The target is a DUF3139 domain-containing protein from Bacillus sp. M6-12.

Target sequence: MVTPYAVSYYLNHGNPYHQYMVNKYIPPYIEEQGYTKEDIEMAGYIEPKYLINRDYLHGHYEVVFKDELDITYFYGVEKWNHKVKQFCERDTLRPDGVIDITKGNTKHLEKDCINSMDNRD

Starting nanobody, numbered sequentially along the chain: QVQLVESGGGSVQAGGSLRLSCAASGVTSGIVATGWFRQAPGKQREFVAAISRTGVGKYYADSVKGRFTITRDNAKNTMYLQMDSLKPEDTAVYYCNALYRESLSRIENYWGQGTQVTVSS

Predicted structure:
């Protein structure tokens, strides 16, 4: 049974288990790719309303690199083996406050990124 | 769902100041950015300012740069717009907007009901 405090936390921060797992596995992966804190403008946990790719935890890690301030990259953790993958979807934040979902190449896109819509029912 | 409630609108003389607030409630863990738009009678809704979830990205329409400041209090799920050096041209209904991540491939807009700002010469 969840408490009122757990519900409030979930509504404001997302699932605490997913948040723990994402924050545990994804930052080390980013370091393995050759990035340091000096390369990163912002990073943190985000939980979309839906995750359609059933192989991944419902909760992701967003990253904005200092050399690409208008692009947000997303990473996920596989449910069972805890491997980290970058998602191919990226946000482009426009100066007029609109977010476009980027489809082309950007500086930090990994060749083996995965599509969040893959492997759904 | 997310609910957005604006407050702080009113009437002020040119050169004066107002502070708008937008409180978010509901499932707020998916909000990626919030902002303000305004609509004067007979005109299209126009962008005013936006701030990312973490506060790192802040954007302003050219017409308000240097006069308006957007900030965010994450503990309260509340965004603020400090409006200084107000001009009659700033008269409009101001709408709070939240960009909500439905999935990695879809962002949805949520809107408040609006708050009237009137600037007298």
């Amino acid at each position: 049974m969840v408490t009122p405090y757990a519900v409030s936390y979930y509504l404001n921060h997302g699932n605490p288990y997913h948040q723990y797992m994402v924050n545990k596995y994804i930052p080390p992966y980013i370091e393995e790719q050759g990035y340091t804190k000096e390369d990163i403008e912002m990073a943190g946990y985000i939980e979309p309303k839906y995750l359609i790719n059933r192989d991944y935890l419902h909760g992701h890690y967003e990253v904005v690199f200092k050399d690409e301030l208008d692009i947000t990259y997303f990473y996920g953790v596989e449910k069972w083996n805890h491997k980290v993958k970058q998602f191919c979807e990226r946000d482009t934040l426009r100066p007029d406050g609109v977010i476009d979902i980027t489809k082309g190449n950007t500086k930090h896109l990994e060749k083996d990124c995965i599509n969040s819509m893959d492997n759904r029912d | 769902q997310v609910q957005l409630v604006e407050s702080g609108g009113g009437s002020v003389q040119a050169g004066g100041s107002l502070r708008l607030s937008c409180a978010a409630s509901g499932v707020t863990s998916g909000i990626v950015a919030t902002g303000w738009f305004r609509q004067a009678p007979g005109k299209q809704r126009e962008f005013v300012a936006a701030i990312s979830r973490t506060g790192v990205g802040k954007y302003y329409a050219d017409s308000v740069k240097g006069r308006f400041t957007i900030t965010r209090d994450n503990a309260k799920n509340t965004m603020y717009l400090q409006m200084d050096s107000l001009k009659p041209e700033d008269t409009a209904v101001y709408y709070c907007n939240a960009l909500y991540r439905e999935s990695l491939s879809r962002i949805e807009n949520y809107w408040g009901q609006g708050t009237q700002v009137t600037v007298s010469s």

All structures and binding outcomes here were computed, and none was measured.

The first design carried Y59D+S105L, and predicted binding worsened. In the starting nanobody, Y59 in CDR2 had rested against target L93, while S105 in CDR3 only grazed the target. The mutant could not be placed reliably, so there were no new contacts to explain the loss, and neither mutation was kept.

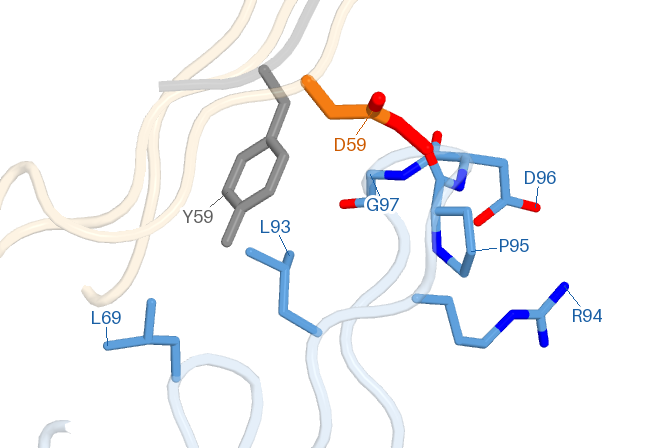
The Y59D site near target L93, R94, P95 and D96, with the old side chain in gray, the new one in orange and target residues in blue. Dashes in these pictures mark polar contacts in a single prediction; some don't hold up in repeat predictions, and the text doesn't count them.

Carrying G57V+S105I, the nanobody was predicted to bind far more strongly than the parent. G57 in CDR2 had made no lasting contact, whereas valine reached target L69. Isoleucine at 105 settled against target I52, E89 and M117. Both mutations added nonpolar surface beside nonpolar target residues, a plausible source of the gain, though the credit could not be divided. CDR1 lost contacts with target L11, N12 and H13, but this design became the parent.

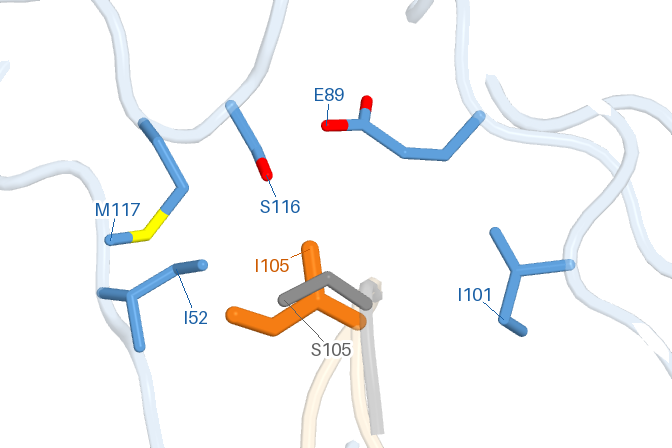
S105I among target I52, E89, I101, S116 and M117.

S29R came next, with no real difference in modelled binding. The CDR1 serine had no stable partner in this parent. Arginine lay along target N12, H13 and G14, hydrogen-bonded to the N12 backbone and formed a salt bridge with E47. These contacts brought no evident benefit, and the parent stayed.

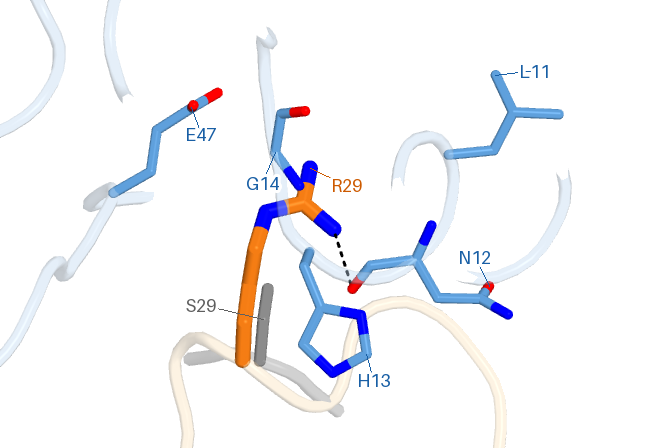
S29R with target N12, H13, G14 and E47.

For this nanobody, R53K helped predicted binding. Arginine and lysine at this CDR2 position both formed a salt bridge with target E62, so the local contacts did not explain the gain. The visible change was in CDR1, where T28 and S29 picked up hydrogen bonds to target L11 and N12. K53 was carried forward.

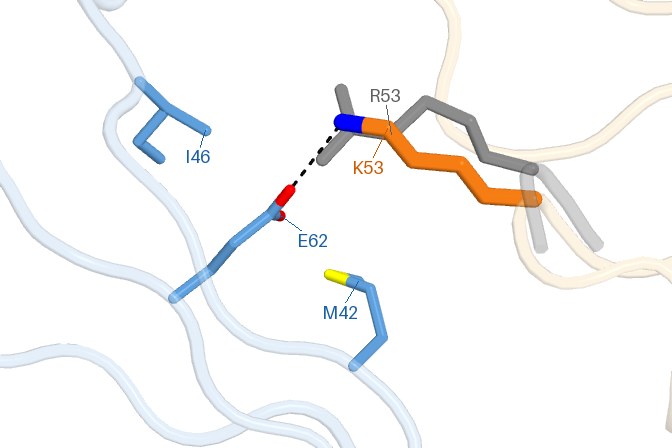
R53K near target M42, I46 and E62.

With Y59D alone, the target was predicted to find the nanobody a far looser partner. The tyrosine had covered target L93, R94 and P95. Of those, aspartate kept only P95, and although it hydrogen-bonded to the backbone of target D96, it also brought two negative charges close together. Lost packing and repulsion probably both hurt. The CDR1 hydrogen bonds disappeared too, and Y59 stayed.

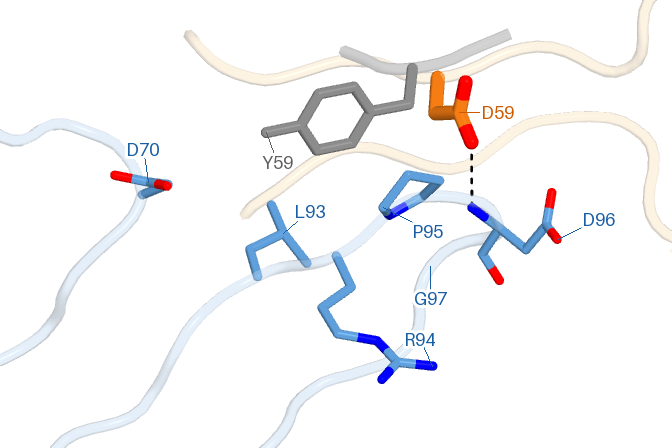
Y59D beside target L93, R94, P95 and D96.

The next mutation was V56L, and predicted binding held. Leucine touched the same target residues as the CDR2 valine, E41 and L69, while binder neighbors K53 and V57 gained contacts with target M42 and D70, respectively. The site appeared to accept either aliphatic side chain, and the parent was unchanged.

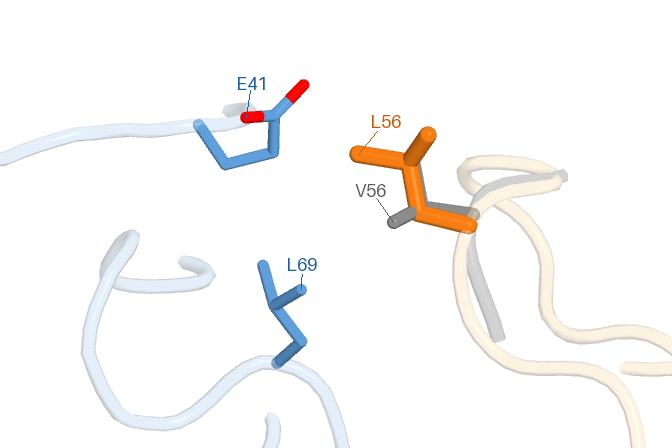
V56L against target E41 and L69.

Carrying E102D, the nanobody was expected to bind much like the parent. The shorter acid gave up a salt bridge with target K49, but this CDR3 position still leaned on target Y50 and formed backbone-to-backbone hydrogen bonds with K49 and Y50. The salt bridge therefore seemed dispensable. The mutation was not adopted.

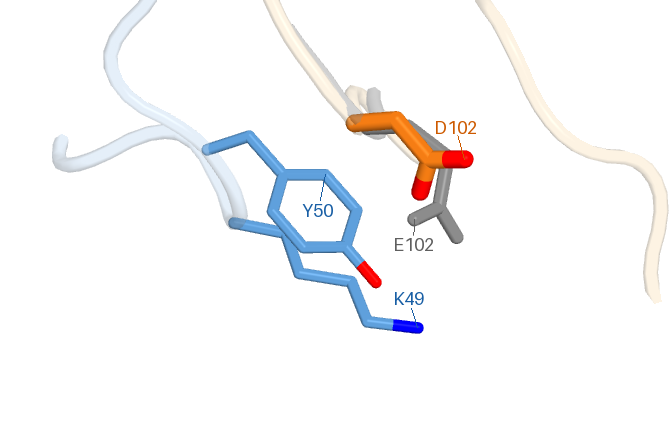
E102D alongside target K49 and Y50.

S29D+I107K meant a loss in modelled binding. Aspartate at 29 gave up the serine's hydrogen bonds to target L11 and N12 and merely brushed target I46. In CDR3, lysine at 107 kept the isoleucine's contact with target I99 and added a salt bridge to D91. Either the loosened CDR1 or a charge beside nonpolar I99 could have been responsible, and both mutations were dropped.

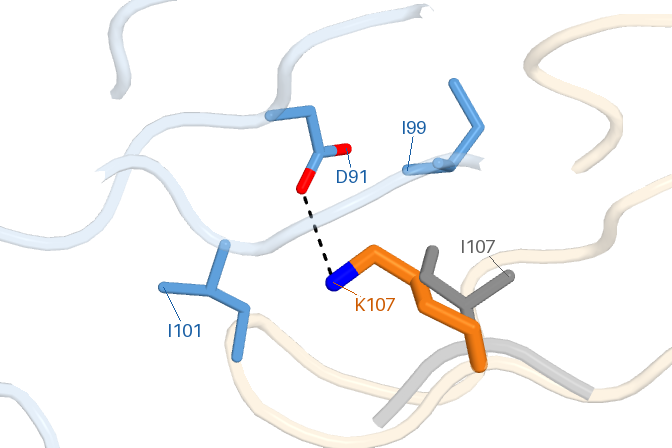
I107K with target D91, I99 and I101.

I105P was neutral for predicted binding. Proline retained the contact with target M117 but lost those with I52 and E89. Elsewhere, binder K53 and R101 gained contacts and CDR1 lost hydrogen bonds, so the changes may have offset one another. The full reach of isoleucine did not appear essential, though I105 remained in the parent.

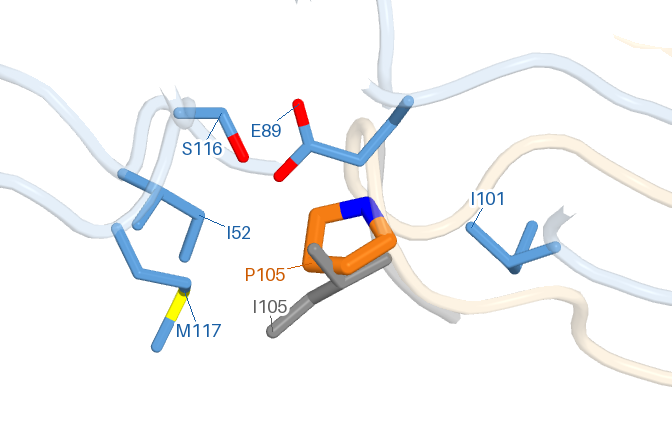
I105P near target I52, E89 and M117.

Given V57G+Y59K, the nanobody became a far looser partner in the predictions. Reverting to glycine removed the contact with target L69. Lysine at 59 still touched target L93 and made a salt bridge with D70, but no longer covered R94 or P95. CDR1 also rearranged its contacts. The two mutations could not be separated, but as with Y59D, a charged replacement for the ring accompanied a large loss, suggesting that CDR2 depended on packing here. The parent stayed.

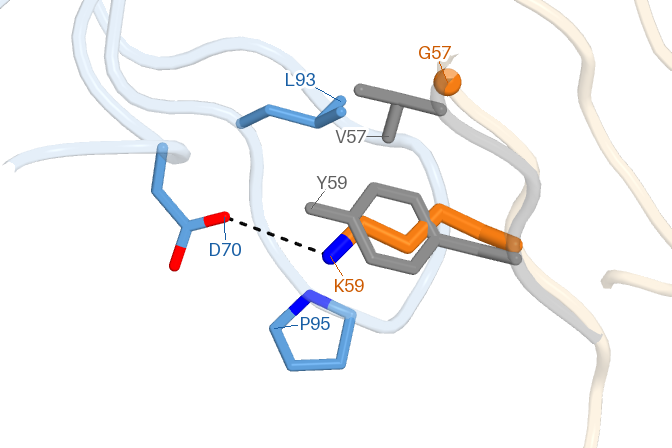
V57G+Y59K near target D70, L93 and P95, with the old binder superimposed on the new pose.

With I107F, predicted binding worsened. Phenylalanine kept the contact with target I99 and extended to D91 and I101, while binder S29 lost hydrogen bonds. Touching more of the target did not help. A rigid ring may have fitted this spot less well than a branched aliphatic group, although the contacts alone did not show why. I107 was retained.

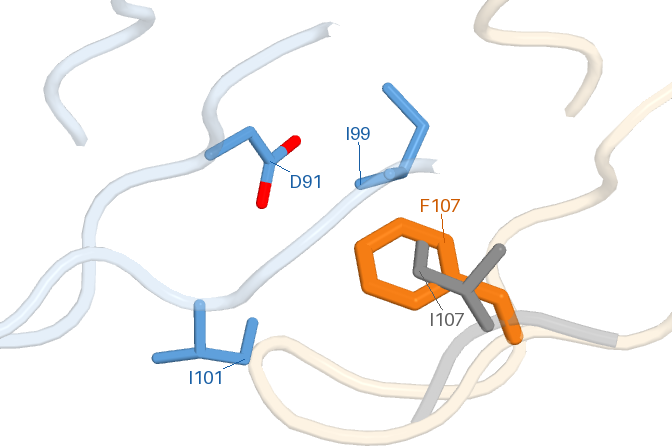
I107F among target D91, I99 and I101.

Carrying L104F, the nanobody was a weaker predicted binder than the parent. Both side chains sat in the pocket formed by target H60, F74, F87 and S116. With phenylalanine there, however, binder I105 lost target I52 and E89, and binder S103 came into contact with I52. The larger ring may have nudged this stretch of CDR3 out of place, and leucine stayed.

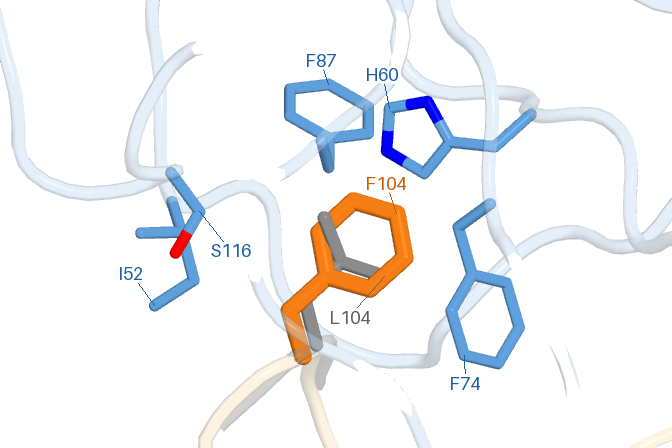
L104F with target I52, H60, F74, F87 and S116.

For S29R+S103K, the computed result was a loss of binding strength. Arginine at 29 touched only target H13, giving up the serine's hydrogen bonds to L11 and N12. Lysine at 103 lay against target Y50 and I52, which the CDR3 serine had only skimmed. S29R had been neutral earlier, casting some suspicion on the lysine, but in that earlier parent S29 had no hydrogen bonds to lose. The cause remained open, and neither mutation was kept.

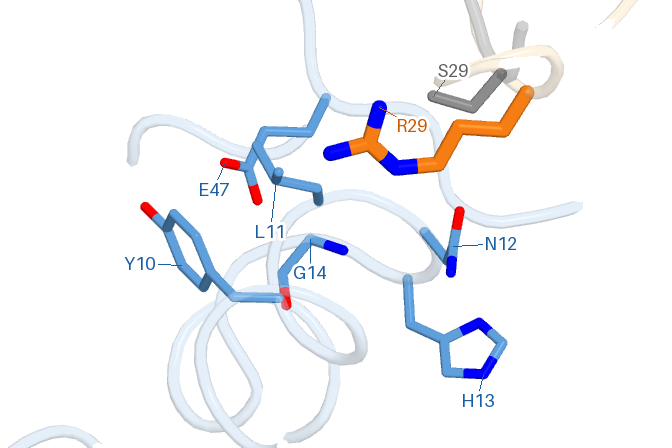
S29R near target L11, N12, H13 and E47.

A33R helped predicted binding. The CDR1 alanine had touched only target L93. Arginine kept that contact, reached I99 and hydrogen-bonded to the backbone of G97. Its long aliphatic stem and polar tip probably suited a site where nonpolar side chains lie beside an available carbonyl. Binder K53 also packed against target M42 and E62, while S29 lost hydrogen bonds and framework F47 lost touch with target P95. This design became the parent.

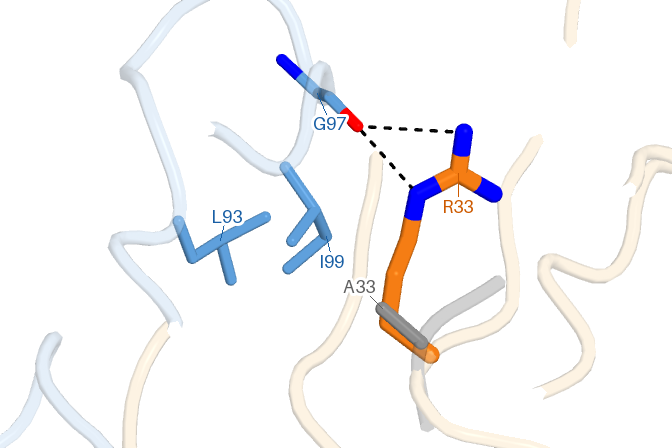
A33R with target L93, G97 and I99.

With E102I, the target was expected to find the nanobody an essentially unchanged partner. Isoleucine preserved the backbone hydrogen bonds to target K49 and Y50 and the packing against Y50. Together with E102D, this suggested that the main chain mattered more here than the side chain or its charge. The parent kept E102.

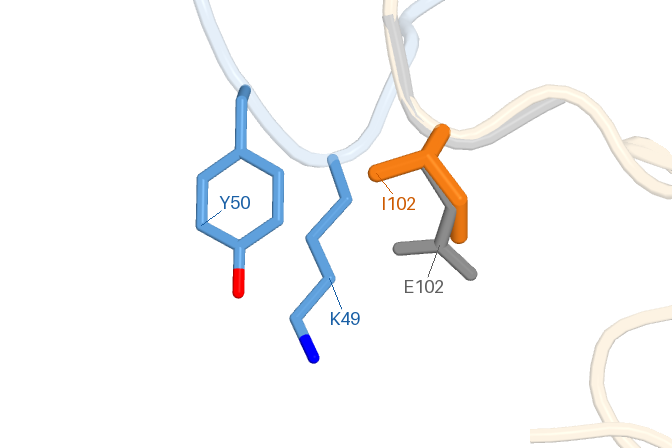
E102I alongside target K49 and Y50.

The best design overall was the nanobody carrying A33R+R53K+G57V+S105I. It was predicted to bind far better than the starting sequence, with a confidently modelled interface.

Final sequence: QVQLVESGGGSVQAGGSLRLSCAASGVTSGIVRTGWFRQAPGKQREFVAAISKTGVVKYYADSVKGRFTITRDNAKNTMYLQMDSLKPEDTAVYYCNALYRESLIRIENYWGQGTQVTVSS

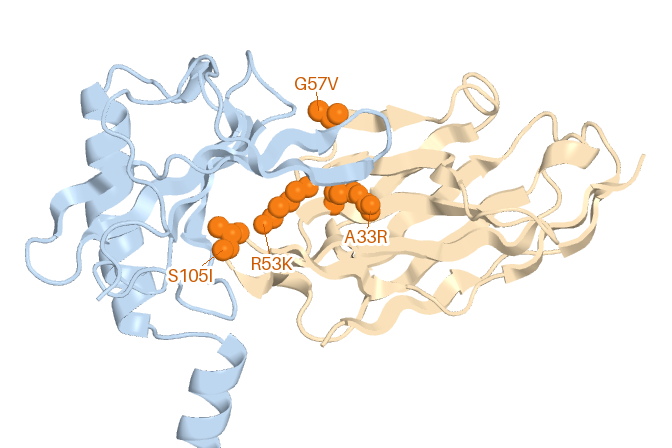
The final complex, with the target in pale blue, the binder in pale orange and side chains that differ from the start as orange spheres.

For this target, the predictions favored well-fitted nonpolar packing supported by select polar contacts. In CDR2, that meant tyrosine at 59 over target L93, R94 and P95, valine or leucine at 56 against target E41 and L69, and lysine in preference to arginine at 53, opposite target E62. Valine at 57, on target L69, and isoleucine at 105, on target I52, E89 and M117, were favored as a pair, although proline also served at 105. In CDR1, arginine at 33 spanned target L93 and I99 and reached the G97 backbone.

In CDR3, the predictions preferred leucine at 104 in the pocket lined by target F74 and F87, and isoleucine at 107 against target I99. Position 102 paired its backbone with target K49 and Y50 and accepted acidic or aliphatic side chains. Binder R101, with its salt bridge to target D91, was part of the final interface but was never varied.

The predictions argued against phenylalanine at 104 or 107 and against replacing Y59 with a charged residue, most clearly aspartate beside target D96. They also gave no reason to chase extra salt bridges, since those introduced at 29, 59 and 107 never came with better modelled binding.